Biochemist: The target is a DUF2203 family protein: MRYWTLDEATAALPHVREAVGRIRELVEAMQSSAEPNHAQPSGNGQVPGTRSERSAELETLVGELTDQGIVVRDPARGLIDFPAQSPSGREYLLCWLDGEDAIDWWHWPDAGFAGRTPLTSPPE

The starting binder is a nanobody: DVQLVESGGGVVQPGGSLRLSCVASGYIFDDFLMGWYRQAPGKEREKVAHIFPGGDTEYADSAKGRFTISRDESKNTVYLQMNSLRPEDTAAYYCRAFDLEDLGFYWGQGTLVTVSS

Backbone model:
Amino acid sequence: MRYWTLDEATAALPHVREAVGRIRELVEAMQSSAEPNHAQPSGNGQVPGTRSERSAELETLVGELTDQGIVVRDPARGLIDFPAQSPSGREYLLCWLDGEDAIDWWHWPDAGFAGRTPLTSPPE
Amino acid sequence: DVQLVESGGGVVQPGGSLRLSCVASGYIFDDFLMGWYRQAPGKEREKVAHIFPGGDTEYADSAKGRFTISRDESKNTVYLQMNSLRPEDTAAYYCRAFDLEDLGFYWGQGTLVTVSS
């Protein structure tokens, strides 16, 4: 498992924010869509339809985050965790919700979003 | 969650054929983007083929014209028919499901394909 420092997560945040924003758009489109899930066939290979195109883009975006060890907790809300390691070697999560200007919160793995603590009181 | 079990790997001569199967523990056709991936020794895992919930397919350039992904809903199974096999196709082949509802990835344990003369 890859662990993140606050500095690394902060540096990645602009890219993560962009990806999360797009993930949220795709999730909303698929939930609200009466759009037909149909493709325009072409030759031997089939051209993916609108639903197929959204599905492929979602898979790519989520895969890029999870391949880096970033946890997508609630894609519709844009809730993201970065696994980190405290000075004592315990795992904790840097917690970010889309709309927040910076990564200001953390929580233990079992506490979740509701139990998050400001980084001004850092984990030991 | 979804469990995936691959089978059908083995040793085959160049130019030969194999059909891989991926049996899923739960219904996978409405809400999953299914795919085959492979990893050769010392290389990164790469996409081979996708099959979308509506039945559309997508292939990596290295697979086009030689490999066919398909599904059988009655058996809850996804297949990879591999024809005209080459030594560079030697790899562990993995089935993967991407759940479009929870955005989770589920992987099989893999099946080994060896193409050697």

Where do they meet?

Structural biologist: Mainly along a helical stretch of the target, with polar Arg51 and Ser52 at one end and acidic Glu59 beside hydrophobic Leu58 and Val62. Numbering is sequential along each chain. All structures and binding changes here are predictions, not measurements.

Biochemist: The first trial swaps the binder's leucine 33 to lysine, in CDR1. What happens?

Structural biologist: It ranks far lower. Leu33 rests against the target's Glu59. Lysine could in principle pair with that acid, yet no reliable complex emerges.

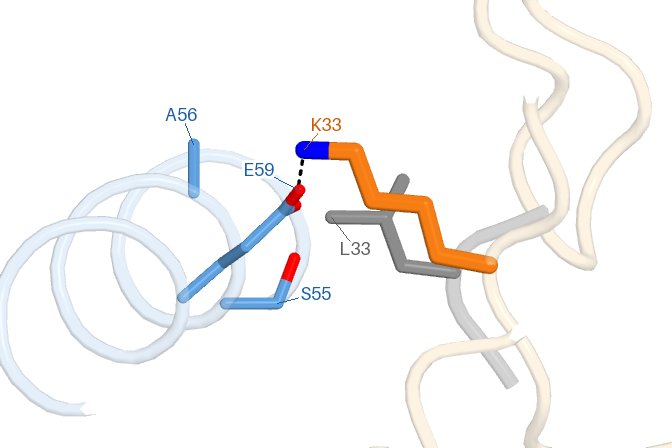
Leucine 33 (gray) to lysine (orange), with target Ser55, Ala56 and Glu59 (blue). Throughout, dashed lines are the polar contacts of just the one model drawn; the description keeps to bonds found in a majority of the models.

Biochemist: And aspartate 56 to threonine, in CDR2?

Structural biologist: Predicted affinity is about level. A hydrogen bond to target Ser52 fades to a glancing contact, suggesting it is dispensable here. Asp56 stays.

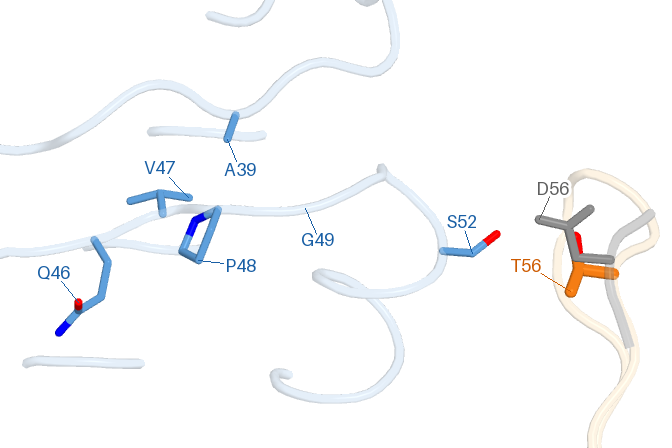
Aspartate 56 to threonine, with target Pro48, Gly49 and Ser52.

Biochemist: Phenylalanine 52 to aspartate, in the same loop?

Structural biologist: That ranks higher and becomes the current lead. The ring lay across target Ser52, Ser55 and Ala56; aspartate instead hydrogen-bonds to that Ser52, probably suiting the polar surface. Binder Lys47 also gains a salt bridge to target Glu59, and binder Leu100 reaches target Met30.

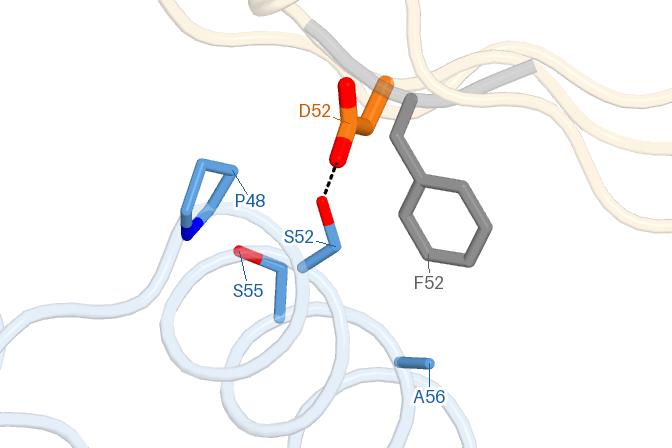
Phenylalanine 52 to aspartate, with target Ser52, Ser55 and Ala56.

Biochemist: What about arginine 96 to methionine, in CDR3?

Structural biologist: Predicted binding is far weaker, with no dependable pose. Arg96 forms a salt bridge with target Glu59, which neutral methionine cannot replace.

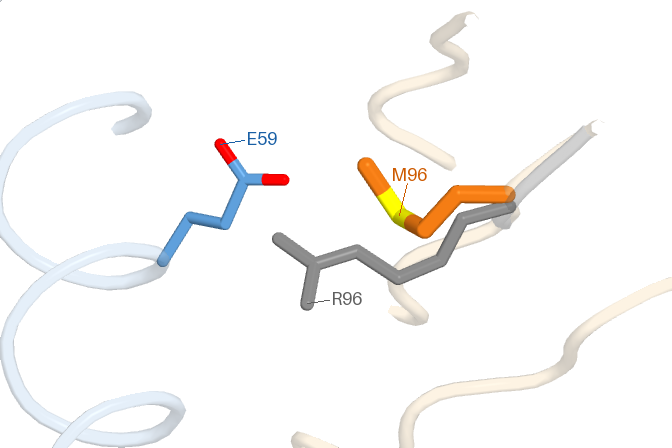
Arginine 96 to methionine, overlaid on the earlier pose, with target Glu59.

Biochemist: Next come arginine 96 to tyrosine, phenylalanine 98 to asparagine and leucine 103 to tryptophan, all in CDR3.

Structural biologist: The combination is far inferior by the score, and its placement is uncertain. It removes that salt bridge and alters two side chains covering target Leu58 and Val62, so the blame cannot be divided.

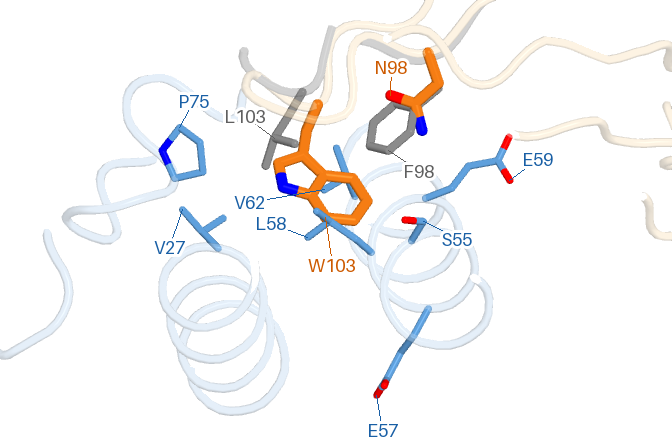
Leucine 103 to tryptophan and phenylalanine 98 to asparagine, overlaid on the earlier pose, with target Leu58, Val62 and Pro75.

Biochemist: Aspartate 52 to arginine, phenylalanine 98 to leucine and leucine 100 to isoleucine?

Structural biologist: Predicted affinity falls steeply, and no convincing pose remains. The original residues met the target at Ser52, around Leu58, and at Met30 and Ser55, respectively. Charge reversal or altered packing could be responsible.

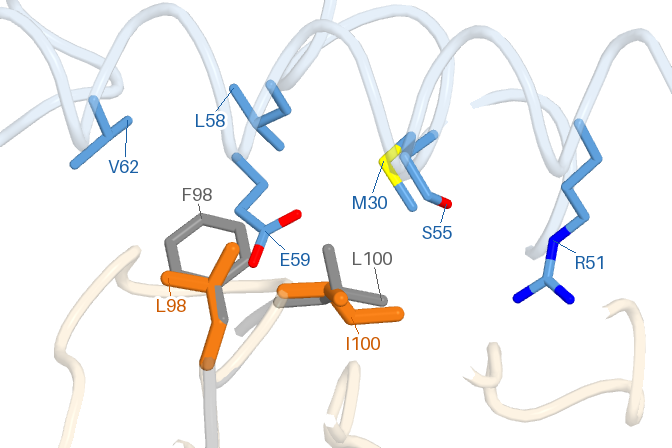
Phenylalanine 98 to leucine and leucine 100 to isoleucine, overlaid on the earlier pose, with target Met30, Ser55 and Leu58.

Biochemist: How does methionine 34 to valine fare, in CDR1?

Structural biologist: It is superior by the score and is carried forward. Neither residue consistently touches the target, so the effect may be indirect. Binder Phe105 gains target Thr66, while binder Leu100 and Leu103 lose target Met30 and Val62, respectively.

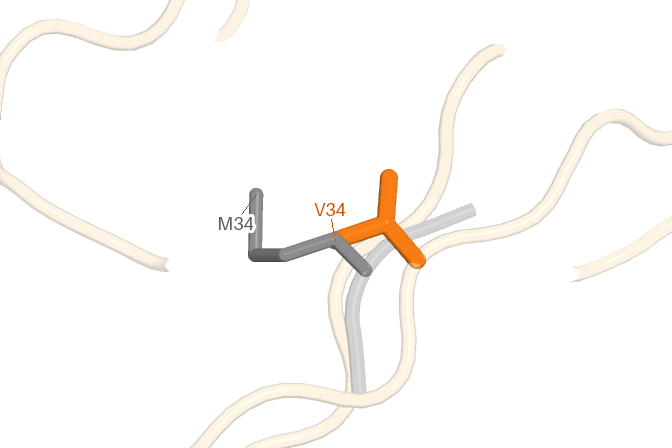
Methionine 34 to valine, with no target residue near enough to draw.

Biochemist: Arginine 96 to histidine?

Structural biologist: It ranks lower than the current lead. Histidine touches and hydrogen-bonds to target Glu59, but the salt bridge goes. As histidine is mostly neutral, this and the methionine result suggest that charge matters here.

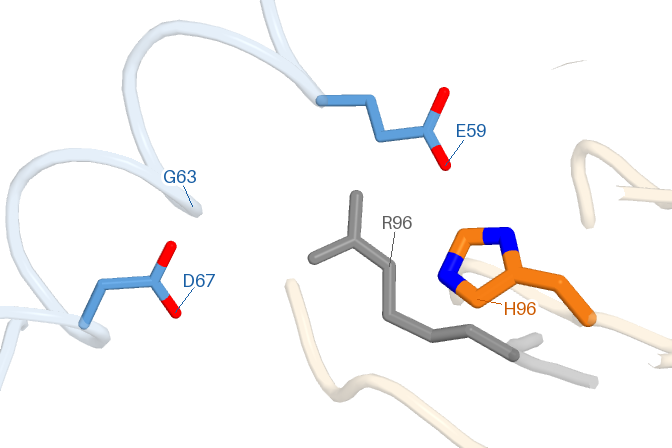
Arginine 96 to histidine, with target Glu59, Gly63 and Asp67.

Biochemist: Now leucine 33 to isoleucine, aspartate 52 back to phenylalanine and phenylalanine 105 to leucine.

Structural biologist: Predicted binding is much weaker, without a trustworthy pose. The aspartate's hydrogen bond to target Ser52 is forfeited, and two side chains lying against target Glu59 change shape. No swap is isolated.

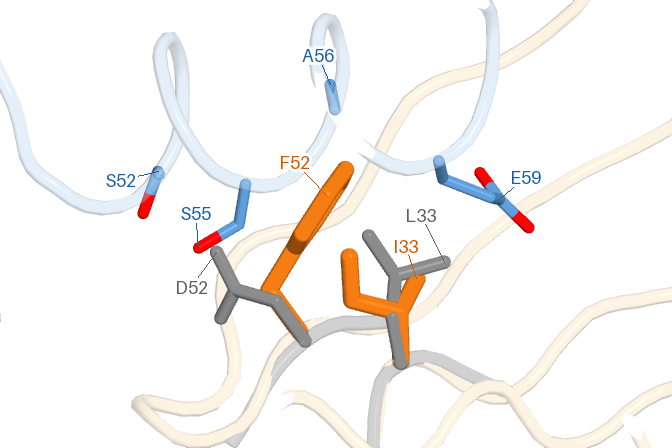
Leucine 33 to isoleucine and aspartate 52 to phenylalanine, overlaid on the earlier pose, with target Ser52, Ser55 and Glu59.

Biochemist: Histidine 50 to alanine, in CDR2?

Structural biologist: Predicted affinity falls. Histidine only grazes target Ala56 and Glu59, but alanine keeps no lasting contact, and binder Phe105 loses target Thr66. The ring may help support the interface.

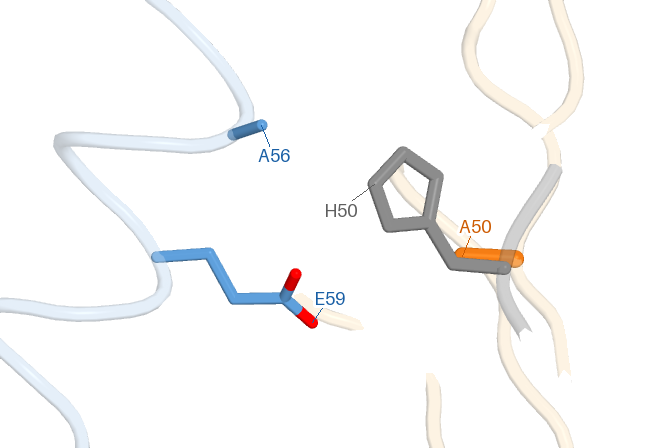
Histidine 50 to alanine, with target Ala56 and Glu59.

Biochemist: What does phenylalanine 105 to lysine do, in CDR3?

Structural biologist: It ranks far lower and cannot be placed reliably. The ring covers target Glu59, Val62, Gly63 and Thr66. Glycine leaves the helix surface open, which probably suits a flat ring better than a flexible, charged chain.

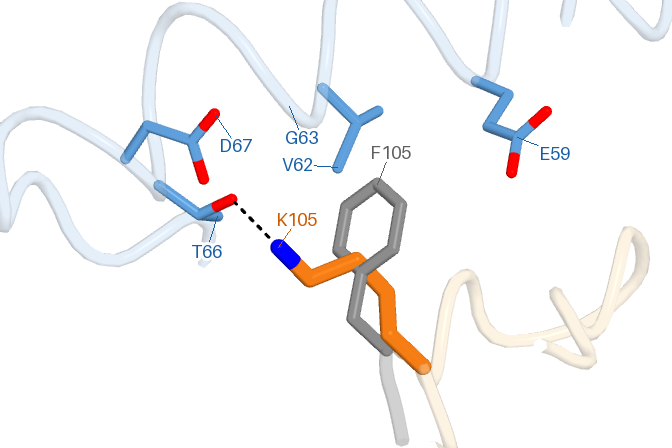
Phenylalanine 105 to lysine, with target Glu59, Val62, Gly63 and Thr66.

Biochemist: And leucine 100 to tyrosine, also in CDR3?

Structural biologist: It is far inferior by the score. Leucine sits against target Ser55; tyrosine may be too bulky there, though no credible pose is available to confirm that.

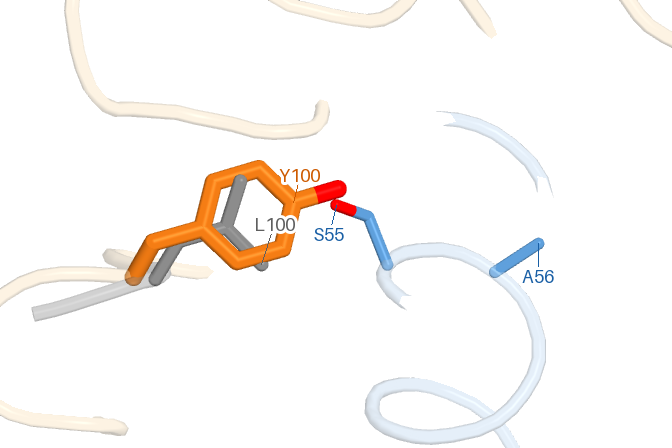
Leucine 100 to tyrosine, overlaid on the earlier pose, with target Ser55 and Ala56.

Biochemist: Histidine 50 to alanine, with phenylalanine 98 to tryptophan and leucine 103 to methionine?

Structural biologist: That ranks lower, and the binder sits differently. Tryptophan retains target Leu58, Glu59 and Val62; methionine keeps target Pro75 but trades Leu58 for Val62 and Val72. The alanine swap already hurts alone, so the others' effects are unclear.

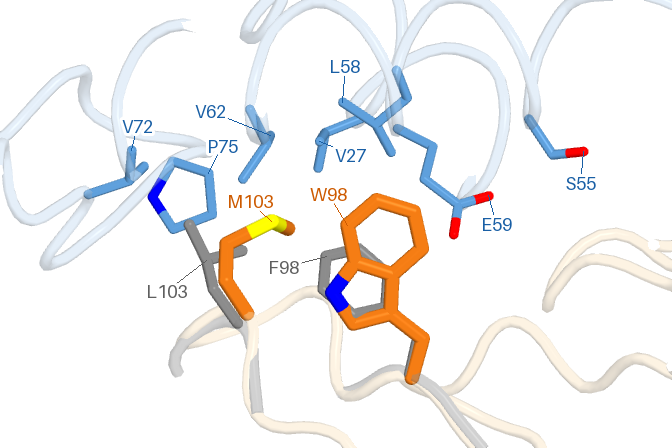
Phenylalanine 98 to tryptophan and leucine 103 to methionine, the old binder overlaid on the new pose, with target Leu58, Val62, Val72 and Pro75.

Biochemist: Leucine 103 to tyrosine by itself?

Structural biologist: The ranking is essentially unchanged, so leucine stays. Tyrosine keeps target Leu58 and Pro75 and adds Val27, while binder Phe105 loses target Thr66. This hydrophobic patch apparently has room for a ring.

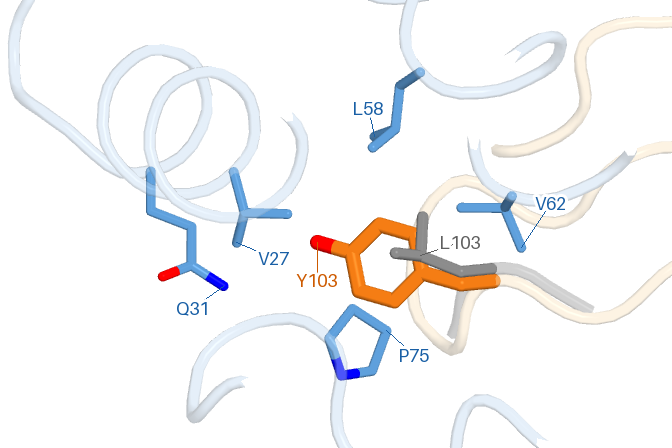
Leucine 103 to tyrosine, with target Val27, Leu58 and Pro75.

Biochemist: Leucine 33 to tyrosine, glutamate 58 to methionine in CDR2, and leucine 103 to valine?

Structural biologist: Predicted affinity falls sharply, leaving the pose unresolved. The glutamate only brushed target Ala56. Tyrosine might crowd target Ser55 and Glu59, or valine fall short of target Leu58 and Pro75, but this trial cannot say.

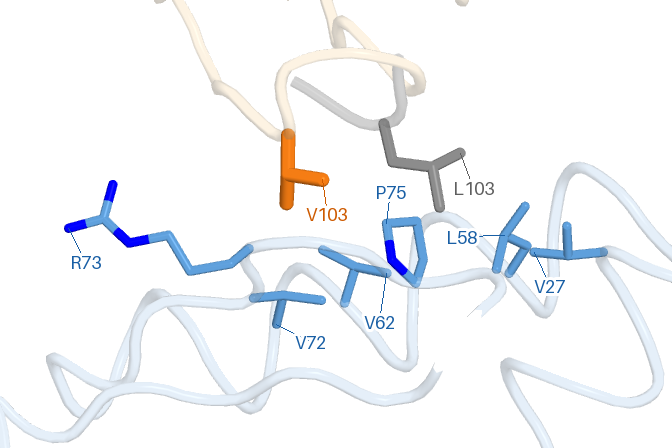
Leucine 103 to valine, with target Val27, Leu58 and Pro75.

Biochemist: Glycine 54 to aspartate, in CDR2?

Structural biologist: Predicted binding is stronger, making this the current lead. Glycine had no stable contact, whereas aspartate forms a salt bridge with target Arg51, the likely source of the gain.

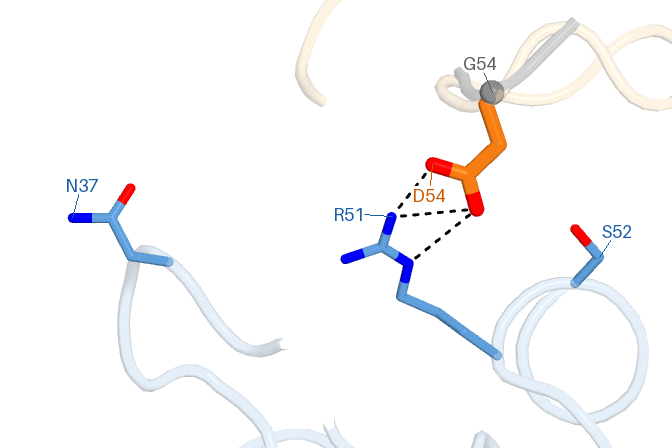
Glycine 54 to aspartate, with target Asn37, Arg51 and Ser52.

Biochemist: Glutamate 58 to lysine?

Structural biologist: It ranks about equally and is not kept. Only a faint contact with target Ala56 disappears, so charge here seems to matter little.

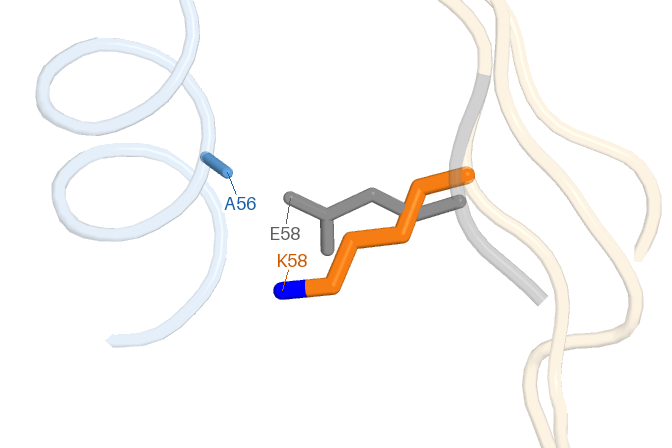
Glutamate 58 to lysine, with target Ala56.

Biochemist: And glutamate 58 to lysine together with aspartate 31 to asparagine in CDR1 and glycine 104 to arginine in CDR3?

Structural biologist: Predicted affinity rises, and all three are kept. The contacts don't explain it: none of these positions engages the target steadily before or after. Binder Asp31 had already lost its initial salt bridge to target Arg51.

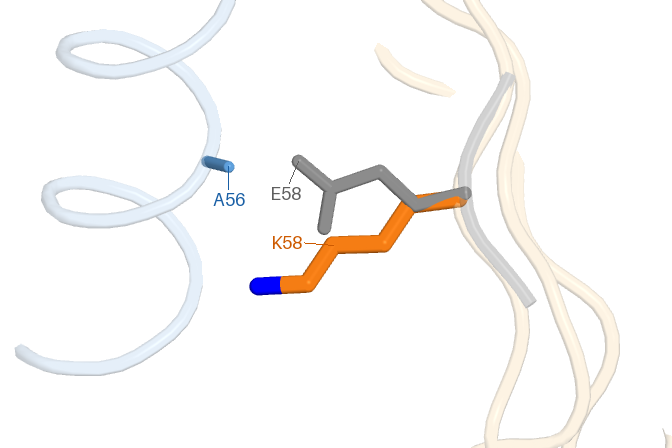
Glutamate 58 to lysine, one of the combined swaps, with target Ala56.

Biochemist: Which design is best overall?

Structural biologist: That one, which ranks far higher than the start. It carries Asn31, Val34, Asp52, Asp54, Lys58 and Arg104: DVQLVESGGGVVQPGGSLRLSCVASGYIFDNFLVGWYRQAPGKEREKVAHIDPDGDTKYADSAKGRFTISRDESKNTVYLQMNSLRPEDTAAYYCRAFDLEDLRFYWGQGTLVTVSS

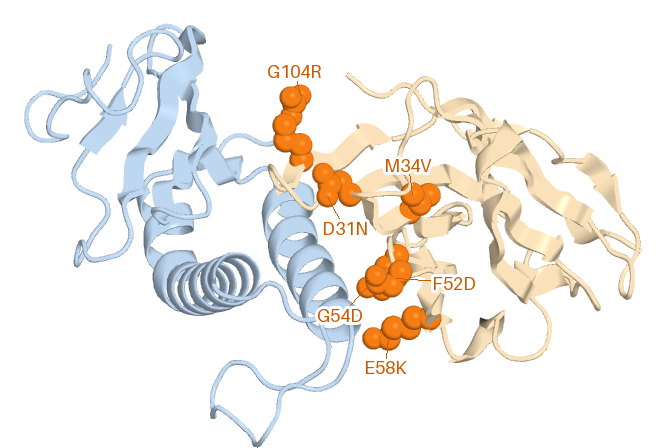
The final complex, with the target pale blue, the binder pale orange and side chains changed from the start as orange spheres.

Biochemist: So what does this target want from a binder?

Structural biologist: The predictions favor positive and polar partners around target Glu59: salt bridges from the binder's Arg96 and framework Lys47, plus a hydrogen bond from framework Tyr37. At the target's Asn37, Arg51 and Ser52, they favor short acidic side chains in CDR2, especially Asp52 and Asp54, with Asp56 more replaceable.

They also favor hydrophobic cover along the helix, from binder Leu33 and Leu100 at target Ser55, and binder Phe98, Leu103 and Phe105 across target Leu58, Val62, Gly63 and Pro75. In the binder, avoid neutralizing Arg96, trimming His50 to alanine, putting lysine at 33 or 105, or enlarging Leu100 to tyrosine.